# Mutating a nanobody against an anti-sigma factor antagonist

The target was an anti-sigma factor antagonist from Hydrogenophilales bacterium 28-61-23, and the site was a patch of helices and adjoining loops. The binder was a 118-residue nanobody. All structures and binding effects described here were computed, not measured.

Target sequence: MQIKLEAAPNKAVLKLNGRFDFHSHRDFRTAYEDAMQETGVHEIVIDFQDVDYLDSSALGMLLLLREKSEAVGKTVSLTGLQGMVKQVLEIANFGKLFTVTG

Starting nanobody: QVQLVEYGGGSVQAGGYLRLSCVASGSIAGSIALGWYRQAPGKERELVASILYDGSTDYADSVKGRFTISRDNAKNTVYLQMNSLKPEDTAVYYCAALYSLPELRIYWGQGTQVTVSS

Modelled complex:
């Protein structure tokens, strides 16, 4: 999976490309930890537009991201959800844990 | 592979009730989440209710207070009790089950029609 970090006012956007699976663990963690250390960033946005697959480790990585972001007073939003990714995150009740935007 | 079969659909007048059931060919105790979706003609399939492995539930705002999801692991069955039905509840209702092993996957039932007359 490739990750592109894009800065925006008050937020960092992590644009994910490819399969969000167990092999993505280190790169995903590095990307969001870099974003969390930015003083002007208050929201981390995970963009799933180019993600067509996730596994159970990906669910755990998102939950850990939320926990770490909350500890430093930052919020996490999910955007660009489609197909299997959208259905999995919806039925697993991630809409209660994250802000989900179009 | 898990197969899901919905039962209990039909026609009812507004204000009425129906109980849907979904029987799985395999154990639902190993699922991460179970849910009911619905699809009205010309609309996208939407999540109506979910129940997680820990028993926590969630509902779409449009059905909150009227619908109840439950499960019986011994019978491999998930239920949707639908009370105070409205014409806008008319849709095909689909059972869904999310498993993590051997891979993260949603299994779908064939759907059952619910029609609510005014």
């Amino acid at each position: 999976m490739q990750i592109k970090l894009e800065a925006a006012p008050n937020k960092a956007v992590l644009k994910l490309n490819g399969r969000f699976d167990f092999h993505s663990h280190r790169d995903f963690r590095t990307a969001y930890e870099d974003a969390m250390q930015e003083t002007g960033v208050h929201e981390i946005v995970i963009d799933f537009q180019d993600v067509d697959y996730l596994d159970s480790s990906a669910l755990g990585m998102l939950l850990l991201l939320r926990e770490k972001s909350e500890a430093v007073g930052k919020t996490v939003s999910l955007t660009g959800l489609q197909g299997m990714v959208k259905q999995v995150l919806e039925i697993a009740n991630f809409g209660k844990l994250f802000t989900v935007t179009g | 592979q898990v197969q899901l079969v919905e039962y209990g659909g039909g026609s009812v007048q507004a204000g009425g009730y129906l109980r849907l059931s979904c029987v799985a060919s395999g154990s639902i105790a190993g699922s991460i989440a179970l849910g009911w979706y619905r699809q009205a003609p010309g609309k996208e399939r939407e999540l109506v209710a979910s129940i997680l492995y820990d028993g926590s539930t969630d509902y779409a705002d449009s059905v909150k207070g009227r619908f109840t999801i439950s499960r019986d692991n011994a019978k491999n069955t998930v239920y949707l009790q639908m009370n105070s039905l409205k014409p806008e509840d008319t849709a095909v209702y689909y059972c869904a089950a999310l498993y993590s092993l051997p891979e993260l996957r949603i299994y779908w039932g064939q759907g059952t029609q619910v029609t609510v007359s005014s």

Numbering runs sequentially along each chain rather than following an antibody scheme. At the start, the binder's CDR3 residues Leu98, Leu104 and Ile106 covered a largely hydrophobic surface formed by target Leu54, Asp55, Leu59, Gln87, Val88 and Ile91. Ala33 in CDR1 and Ser50 in CDR2 also met target Ile91, while Leu52 and Asp58 in CDR2 reached target Ala92, Asn93 and Lys96. Framework residues Tyr37, Leu47 and Trp108 lay along target Gln87 and Glu90.

Each mutant was built from the best design so far, called the template, and compared with it.

## CDR3 and the CDR2 edge

With the starting template as the baseline, mutating binder Ser100 to Asp left predicted affinity about the same. The serine had only grazed target Ser56, whereas the aspartate hydrogen-bonded to it. That bond brought no clear benefit, and the template kept its serine.

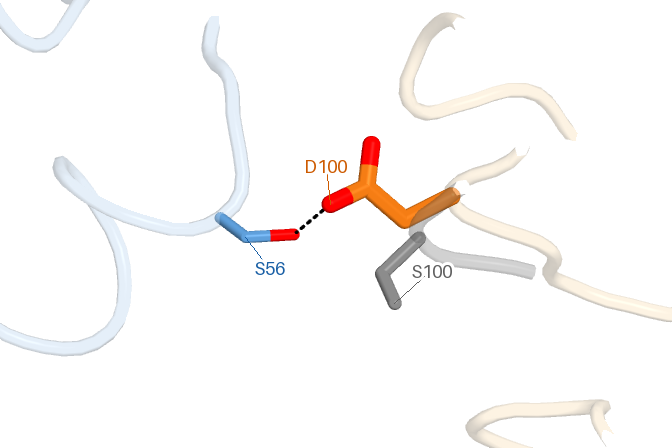
Binder Ser100 to Asp beside target Ser56, with the old side chain in gray, the new one in orange and the target in blue. Only one of the repeated predictions is pictured each time, with dashes for its possible hydrogen bonds; the text counts only contacts that most of the models share.

Modelling binder Leu52 to Asp together with Ala96 to Leu suggested far poorer binding. Leu52 had rested against target Ala92 and Asn93, and Ala96 had just reached target Ile91, but the mutant could not be placed reliably. Either lost hydrophobic contact or crowding by the new leucine could have been responsible.

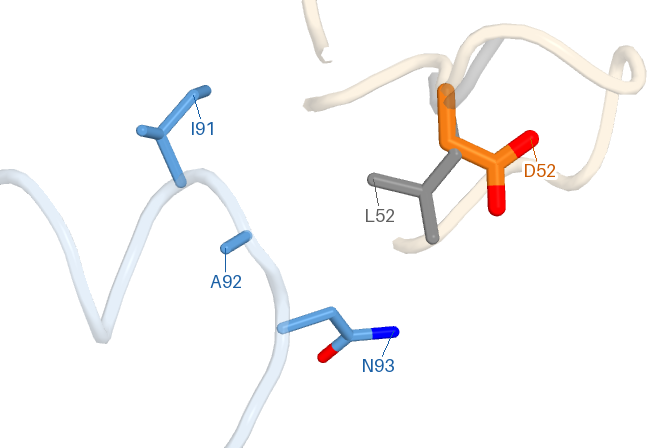
Binder Leu52 to Asp, with target Ile91, Ala92 and Asn93.

The binder Leu104 to Ile mutant fell far below the template in predicted binding. Leucine had nestled among target Leu54, Asp55, Leu59 and Val88. Isoleucine kept all of these and added target Ser56 and Met84, so the contacts did not explain the drop. Branching closer to the backbone may have suited this spot poorly.

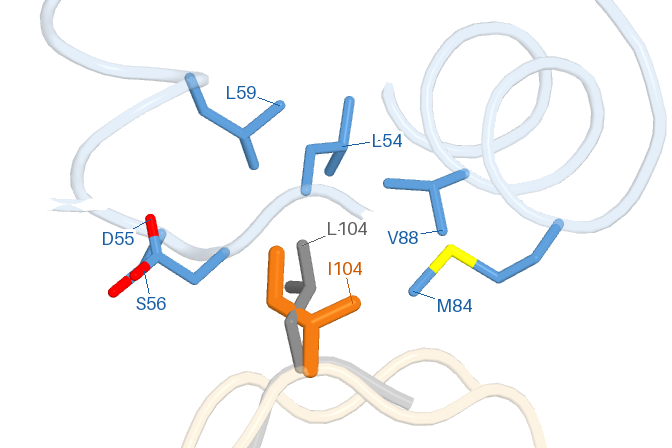
Binder Leu104 to Ile among target Leu54, Asp55, Ser56, Leu59, Met84 and Val88.

Relative to the template, binder Asp58 to Asn combined with Glu103 to Gly raised predicted affinity. Position 58 gave up its salt bridge to target Lys96 and gained a hydrogen bond to target Asn93, while staying against both. Position 103 made no lasting target contact before or after.

Elsewhere, binder Tyr37 came to rest on target Ile91, and binder Ser50 hydrogen-bonded to that residue's backbone. An amide can both donate and accept hydrogen bonds, and glycine frees a loop's backbone, so either mutation could have helped. Both were carried into the new template.

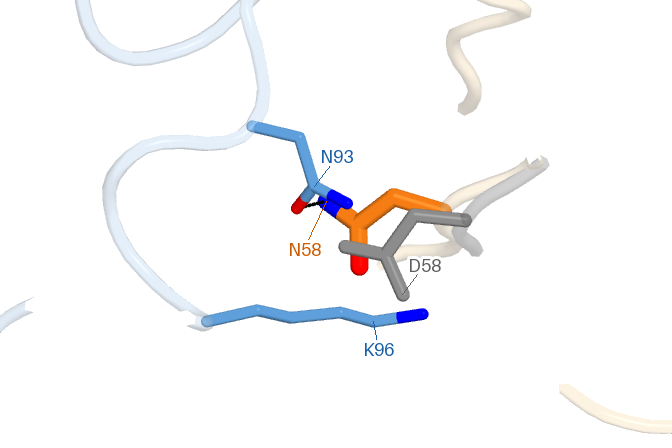
Binder Asp58 to Asn, with target Asn93 and Lys96.

Calculations on binder Ser100 to Thr plus Leu104 to Arg pointed to much weaker binding. In the template, Ser100 had brushed target Ser56 and Leu104 had occupied the patch around target Leu54, Leu59 and Val88. The mutant gave no trustworthy binding arrangement. A charge on that greasy patch was a plausible cause, although the threonine's effect was not separated.

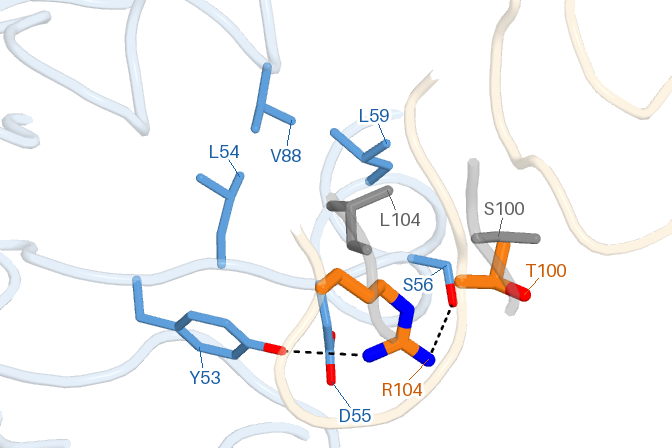
Binder Leu104 to Arg and Ser100 to Thr, with target Tyr53, Leu54, Asp55, Ser56, Leu59 and Val88.

## CDR1 and the hydrophobic surface under CDR3

The binder Ala29 to Ser mutant roughly matched the template in predicted binding. Neither side chain at this CDR1 position stayed in touch with the target, so the added hydroxyl apparently had no partner there. Alanine was retained.

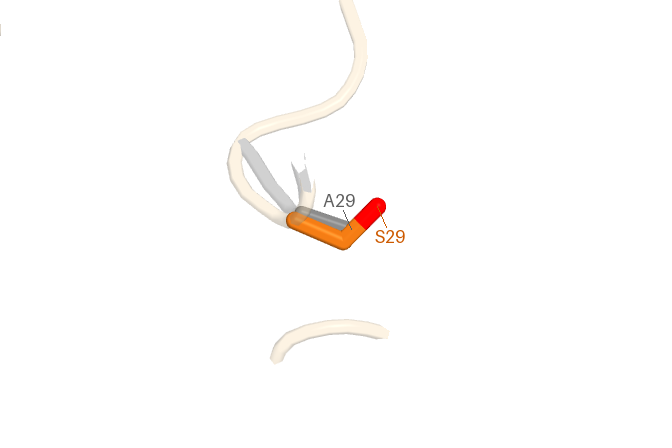
Binder Ala29 to Ser, with no target residue close enough to draw.

Against the same template, binder Leu104 to Asn sharply lowered predicted affinity. Leucine's packing against target Leu54, Asp55, Leu59 and Val88 gave way to a complex too uncertain to interpret. Asparagine has a similar branched outline but is polar, which suggested that the position needed hydrophobic character as well as shape.

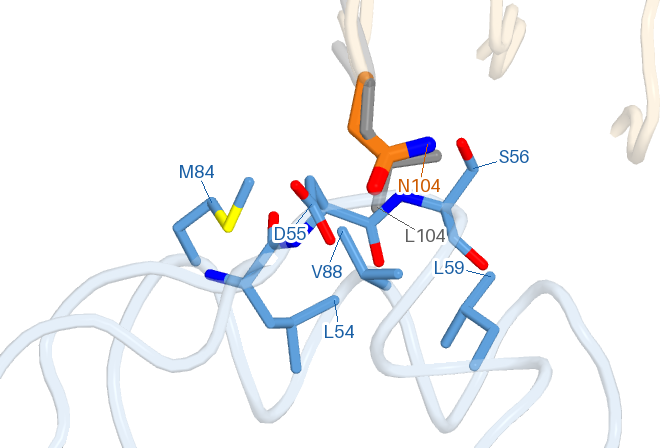
Binder Leu104 to Asn, laid onto the earlier design's pose, with target Leu54, Asp55, Ser56, Leu59, Met84 and Val88.

Modelling binder Gly30 to Ser suggested essentially unchanged binding. Neither residue engaged the target consistently. Binder Tyr37 lost its contact with target Ile91 at no evident cost, and the template stayed as it was.

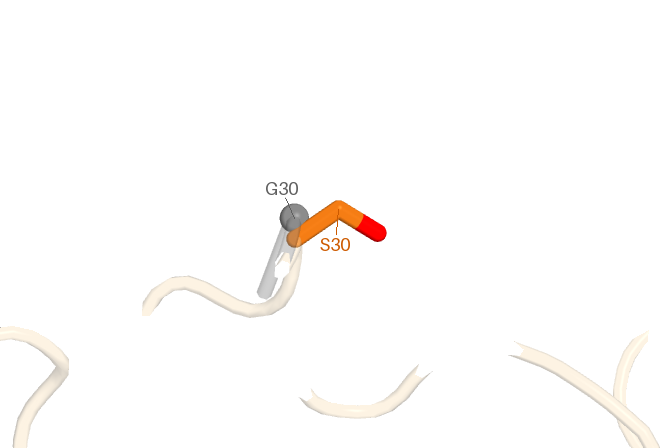
Binder Gly30 to Ser, with no target residue near enough to be shown.

The mutant pairing binder Leu104 to Ala with Ile106 to Asn was predicted to underperform the template by a wide margin. The original side chains had spanned the target from Leu54 and Leu59 to Gln87 and Val88, and without them no dependable placement emerged. Shortening one and making the other polar probably removed too much nonpolar surface, though their shares were unknown.

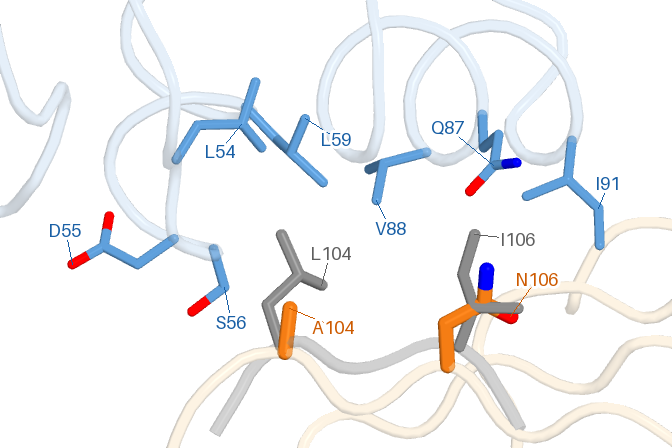
Binder Leu104 to Ala and Ile106 to Asn, laid onto the earlier design's pose, with target residues including Leu54, Leu59, Gln87 and Val88.

Compared with the template, binder Ala33 to Glu plus Leu34 to Glu greatly reduced computed affinity. Ala33 had sat against target Ile91, with Leu34 at the fringe of the same residue, and the mutant's position on the target was unresolved. Carboxylates may have been costly to bury beside an isoleucine, or may have disturbed the nanobody's own fold.

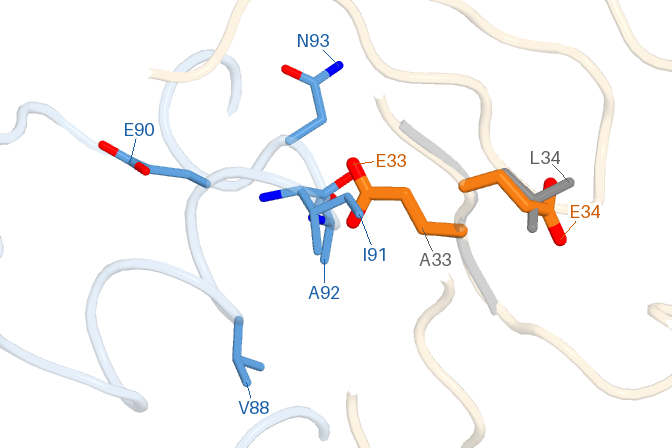
Binder Ala33 to Glu and Leu34 to Glu, laid onto the earlier design's pose, with target Val88, Glu90, Ile91, Ala92 and Asn93.

## CDR3 along target Tyr53 to Ser56

Evaluating binder Ser100 to Asp again, now alongside Asn58 and Gly103, suggested better binding. Where serine had skimmed target Ser56, aspartate settled against it and hydrogen-bonded to both its side chain and its backbone. The backbone of binder Gly103 also gained a hydrogen bond to target Tyr53, and binder Leu104 formed a backbone-to-backbone bond with target Leu54.

Asp100 joined the template. The same mutation had made little difference in the starting design, so its value depended on the background. One reading is that the nearby glycine let the loop lie where the carboxylate could be fully used.

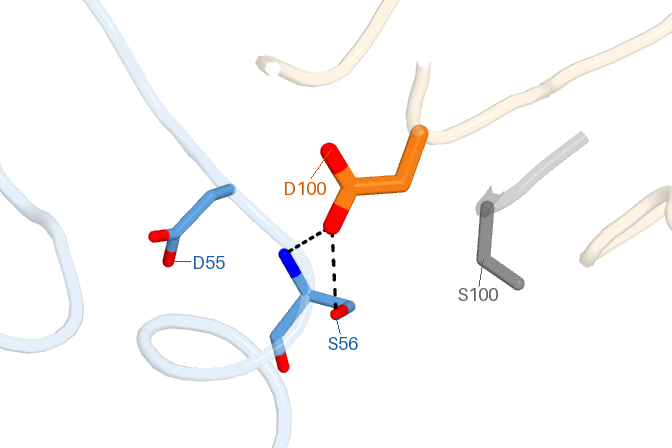
Binder Ser100 to Asp, with target Asp55 and Ser56.

The binder Pro102 to Ile mutant underperformed this new template in predicted binding. Both residues made only glancing contact with target Tyr53, so the contacts offered no explanation. Proline's ring may have helped hold the turn in CDR3.

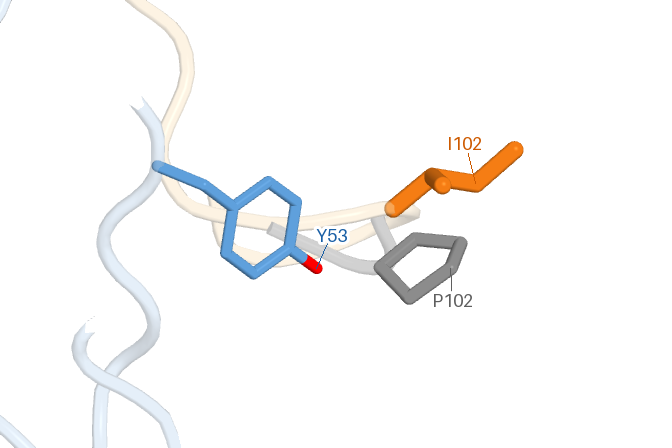
Binder Pro102 to Ile near target Tyr53.

With the template as the baseline, binder Gly103 to Tyr lowered predicted affinity. Glycine's backbone hydrogen bond to target Tyr53 was replaced by a marginal touch. Binder Asp100 lost its packing against target Ser56 and its bond to that residue's backbone, and binder Tyr37 left target Ile91. Adding a side chain seemed to shift the loop without providing useful aromatic packing.

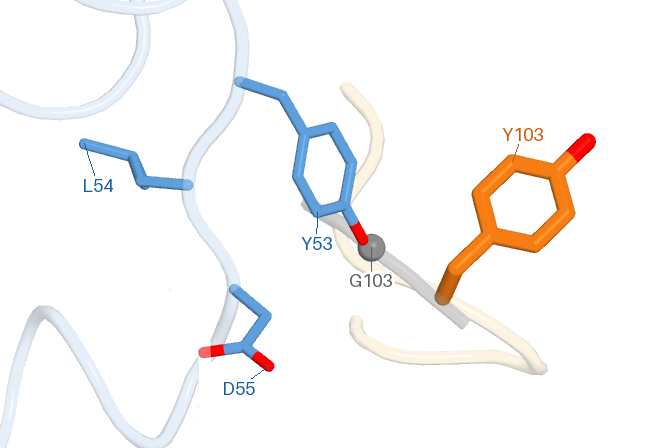
Binder Gly103 to Tyr, with target Tyr53, Leu54 and Asp55.

## Around target Val88

Modelling binder Ile106 to Val suggested better binding. In this template isoleucine had been resting only on target Gln87, whereas valine met both Gln87 and Val88. Binder Tyr37 also moved its packing from target Ile91 to Glu90. Being one carbon smaller but still hydrophobic, valine may have seated more comfortably against the helix, and it was carried forward.

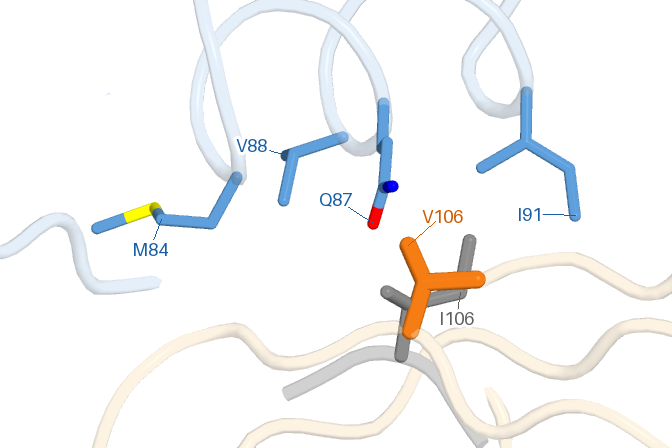
Binder Ile106 to Val, with target Met84, Gln87, Val88 and Ile91.

The mutant with binder Ser50 to Gly and Leu104 to Arg trailed far behind the template in computed binding. Ser50 had by then been only lightly touching target Ile91, while Leu104 had bonded to the backbone of target Leu54 and filled the surrounding patch. No reliable complex was obtained. Arginine was again the likelier culprit, but it was never tested alone.

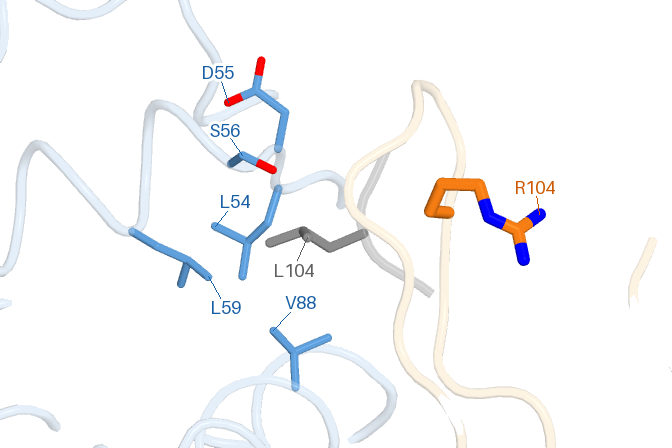
Binder Leu104 to Arg, laid onto the earlier design's pose, with target Leu54, Asp55, Ser56, Leu59 and Val88.

Repeated on the current template, binder Leu104 to Ile greatly lowered predicted affinity. Isoleucine preserved the backbone bond to target Leu54 and all the packing except that with target Ser56. However, binder Val106 came away from target Gln87 and Val88, binder Tyr37 slid from target Glu90 back to Ile91, and binder Ser50 regained its bond to the Ile91 backbone. The altered branching may have changed how the whole face sat.

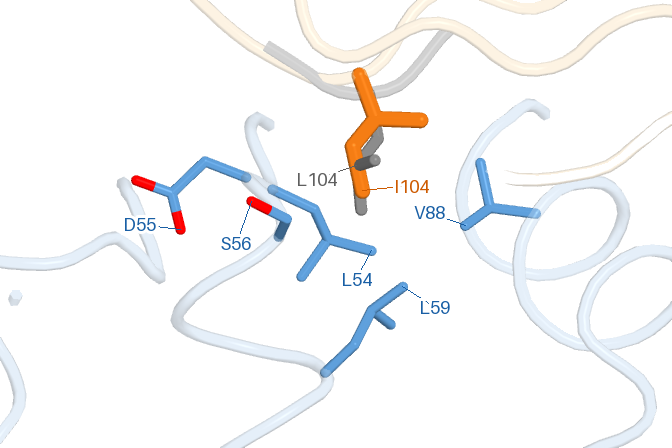
Binder Leu104 to Ile, with target Leu54, Asp55, Ser56, Leu59 and Val88.

## The CDR3 turn beside target Asp55

Calculations on binder Gly103 to Lys indicated far poorer binding. Lysine only grazed target Tyr53, losing glycine's backbone hydrogen bond. Binder Asp100 parted from target Asp55 and the Ser56 backbone, and binder Leu47 from target Glu90. Any attraction between lysine and the nearby target Asp55 apparently failed to offset the disturbance.

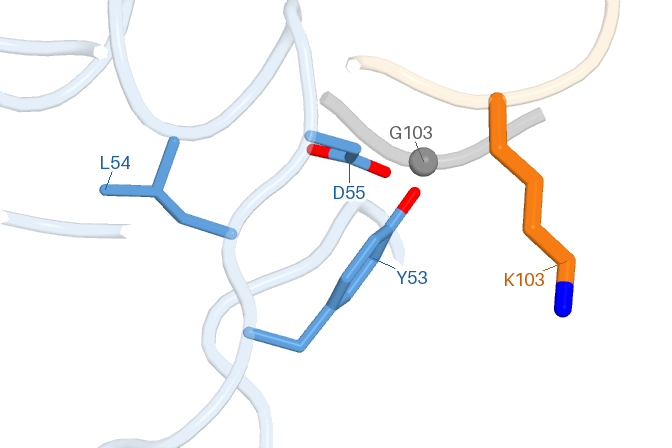
Binder Gly103 to Lys, with target Tyr53, Leu54 and Asp55.

The binder Asp100 to His mutant fell far short of the template in predicted binding. Histidine still touched and hydrogen-bonded to target Ser56, but it lacked aspartate's bond to that residue's backbone and its contact with target Asp55. A compact carboxylate is well suited to accepting a bond from a backbone NH, and the bulkier ring probably could not reproduce that geometry.

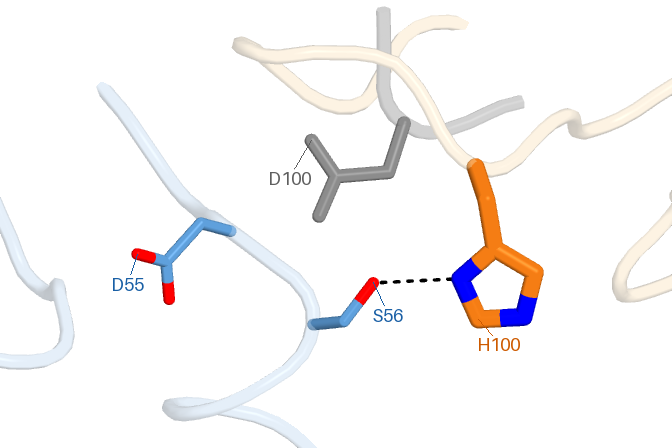
Binder Asp100 to His, with target Asp55 and Ser56.

Relative to the template, binder Gly103 to Glu, which restored the starting residue, lowered predicted affinity. The backbone bond to target Tyr53 dwindled to a faint contact. Binder Asp100 lost target Asp55 and the Ser56 backbone, and binder Leu104 lost its backbone bond with target Leu54. This reversal isolated a benefit of glycine in this background. Since aromatic, positive and negative replacements all did worse, small size or backbone freedom was the likely reason.

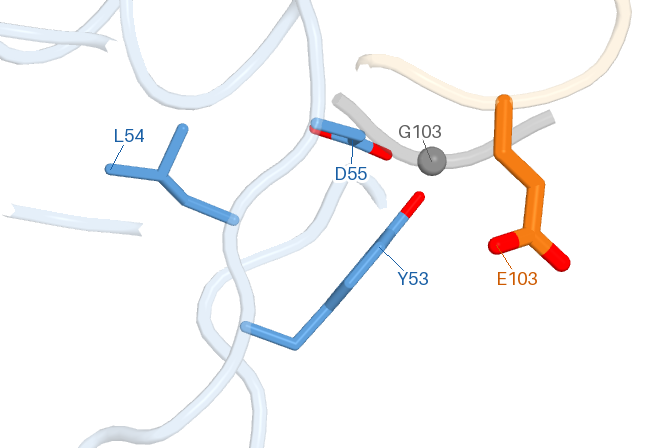
Binder Gly103 to Glu, with target Tyr53, Leu54 and Asp55.

## The whole interface

The best design carried Asp58 to Asn, Ser100 to Asp, Glu103 to Gly and Ile106 to Val, and its predicted binding was far better than that of the starting nanobody. Its interface was modelled with confidence.

Final nanobody: QVQLVEYGGGSVQAGGYLRLSCVASGSIAGSIALGWYRQAPGKERELVASILYDGSTNYADSVKGRFTISRDNAKNTVYLQMNSLKPEDTAVYYCAALYDLPGLRVYWGQGTQVTVSS

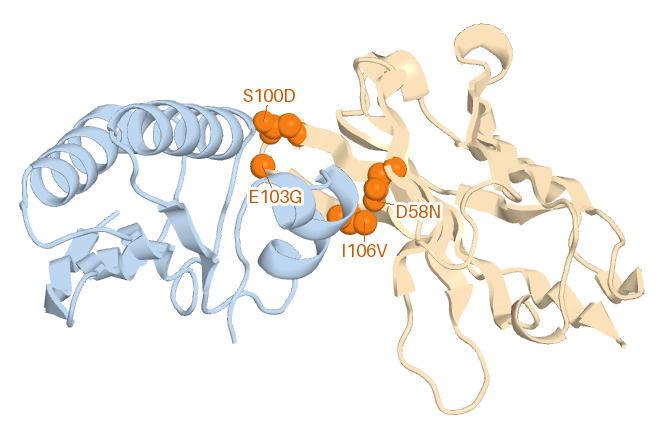
The whole final complex, with the target in pale blue, the binder in pale orange and the side chains that differ from the start as orange spheres.

Above all, the predictions favored leucine at binder position 104, set among target Leu54, Leu59 and Val88. Beside it they favored aspartate at 100 and glycine at 103, with which CDR3 hydrogen-bonded to target Tyr53, Leu54 and Ser56. Proline was preferred over isoleucine at binder position 102, and valine over isoleucine at 106, facing target Gln87 and Val88.

Binder Ala33, Leu52 and Leu98 supplied nonpolar cover for target Val88, Ile91 and Ala92, and framework Tyr37, Leu47 and Trp108 lined the same helix, though none of these was mutated alone. Binder Asn58 ended up hydrogen-bonded to target Asn93 and Lys96, so a neutral amide looked suitable there, but its own contribution was never isolated.

The predictions argued against polar or beta-branched residues at binder position 104, large side chains at 103 and histidine at 100. Less directly, the double mutants warned against acidic residues at binder positions 33, 34 and 52, near target Ile91 and Ala92. What they favored overall was a closely fitted hydrophobic center, bordered by a loop able to hydrogen-bond to the target's backbone.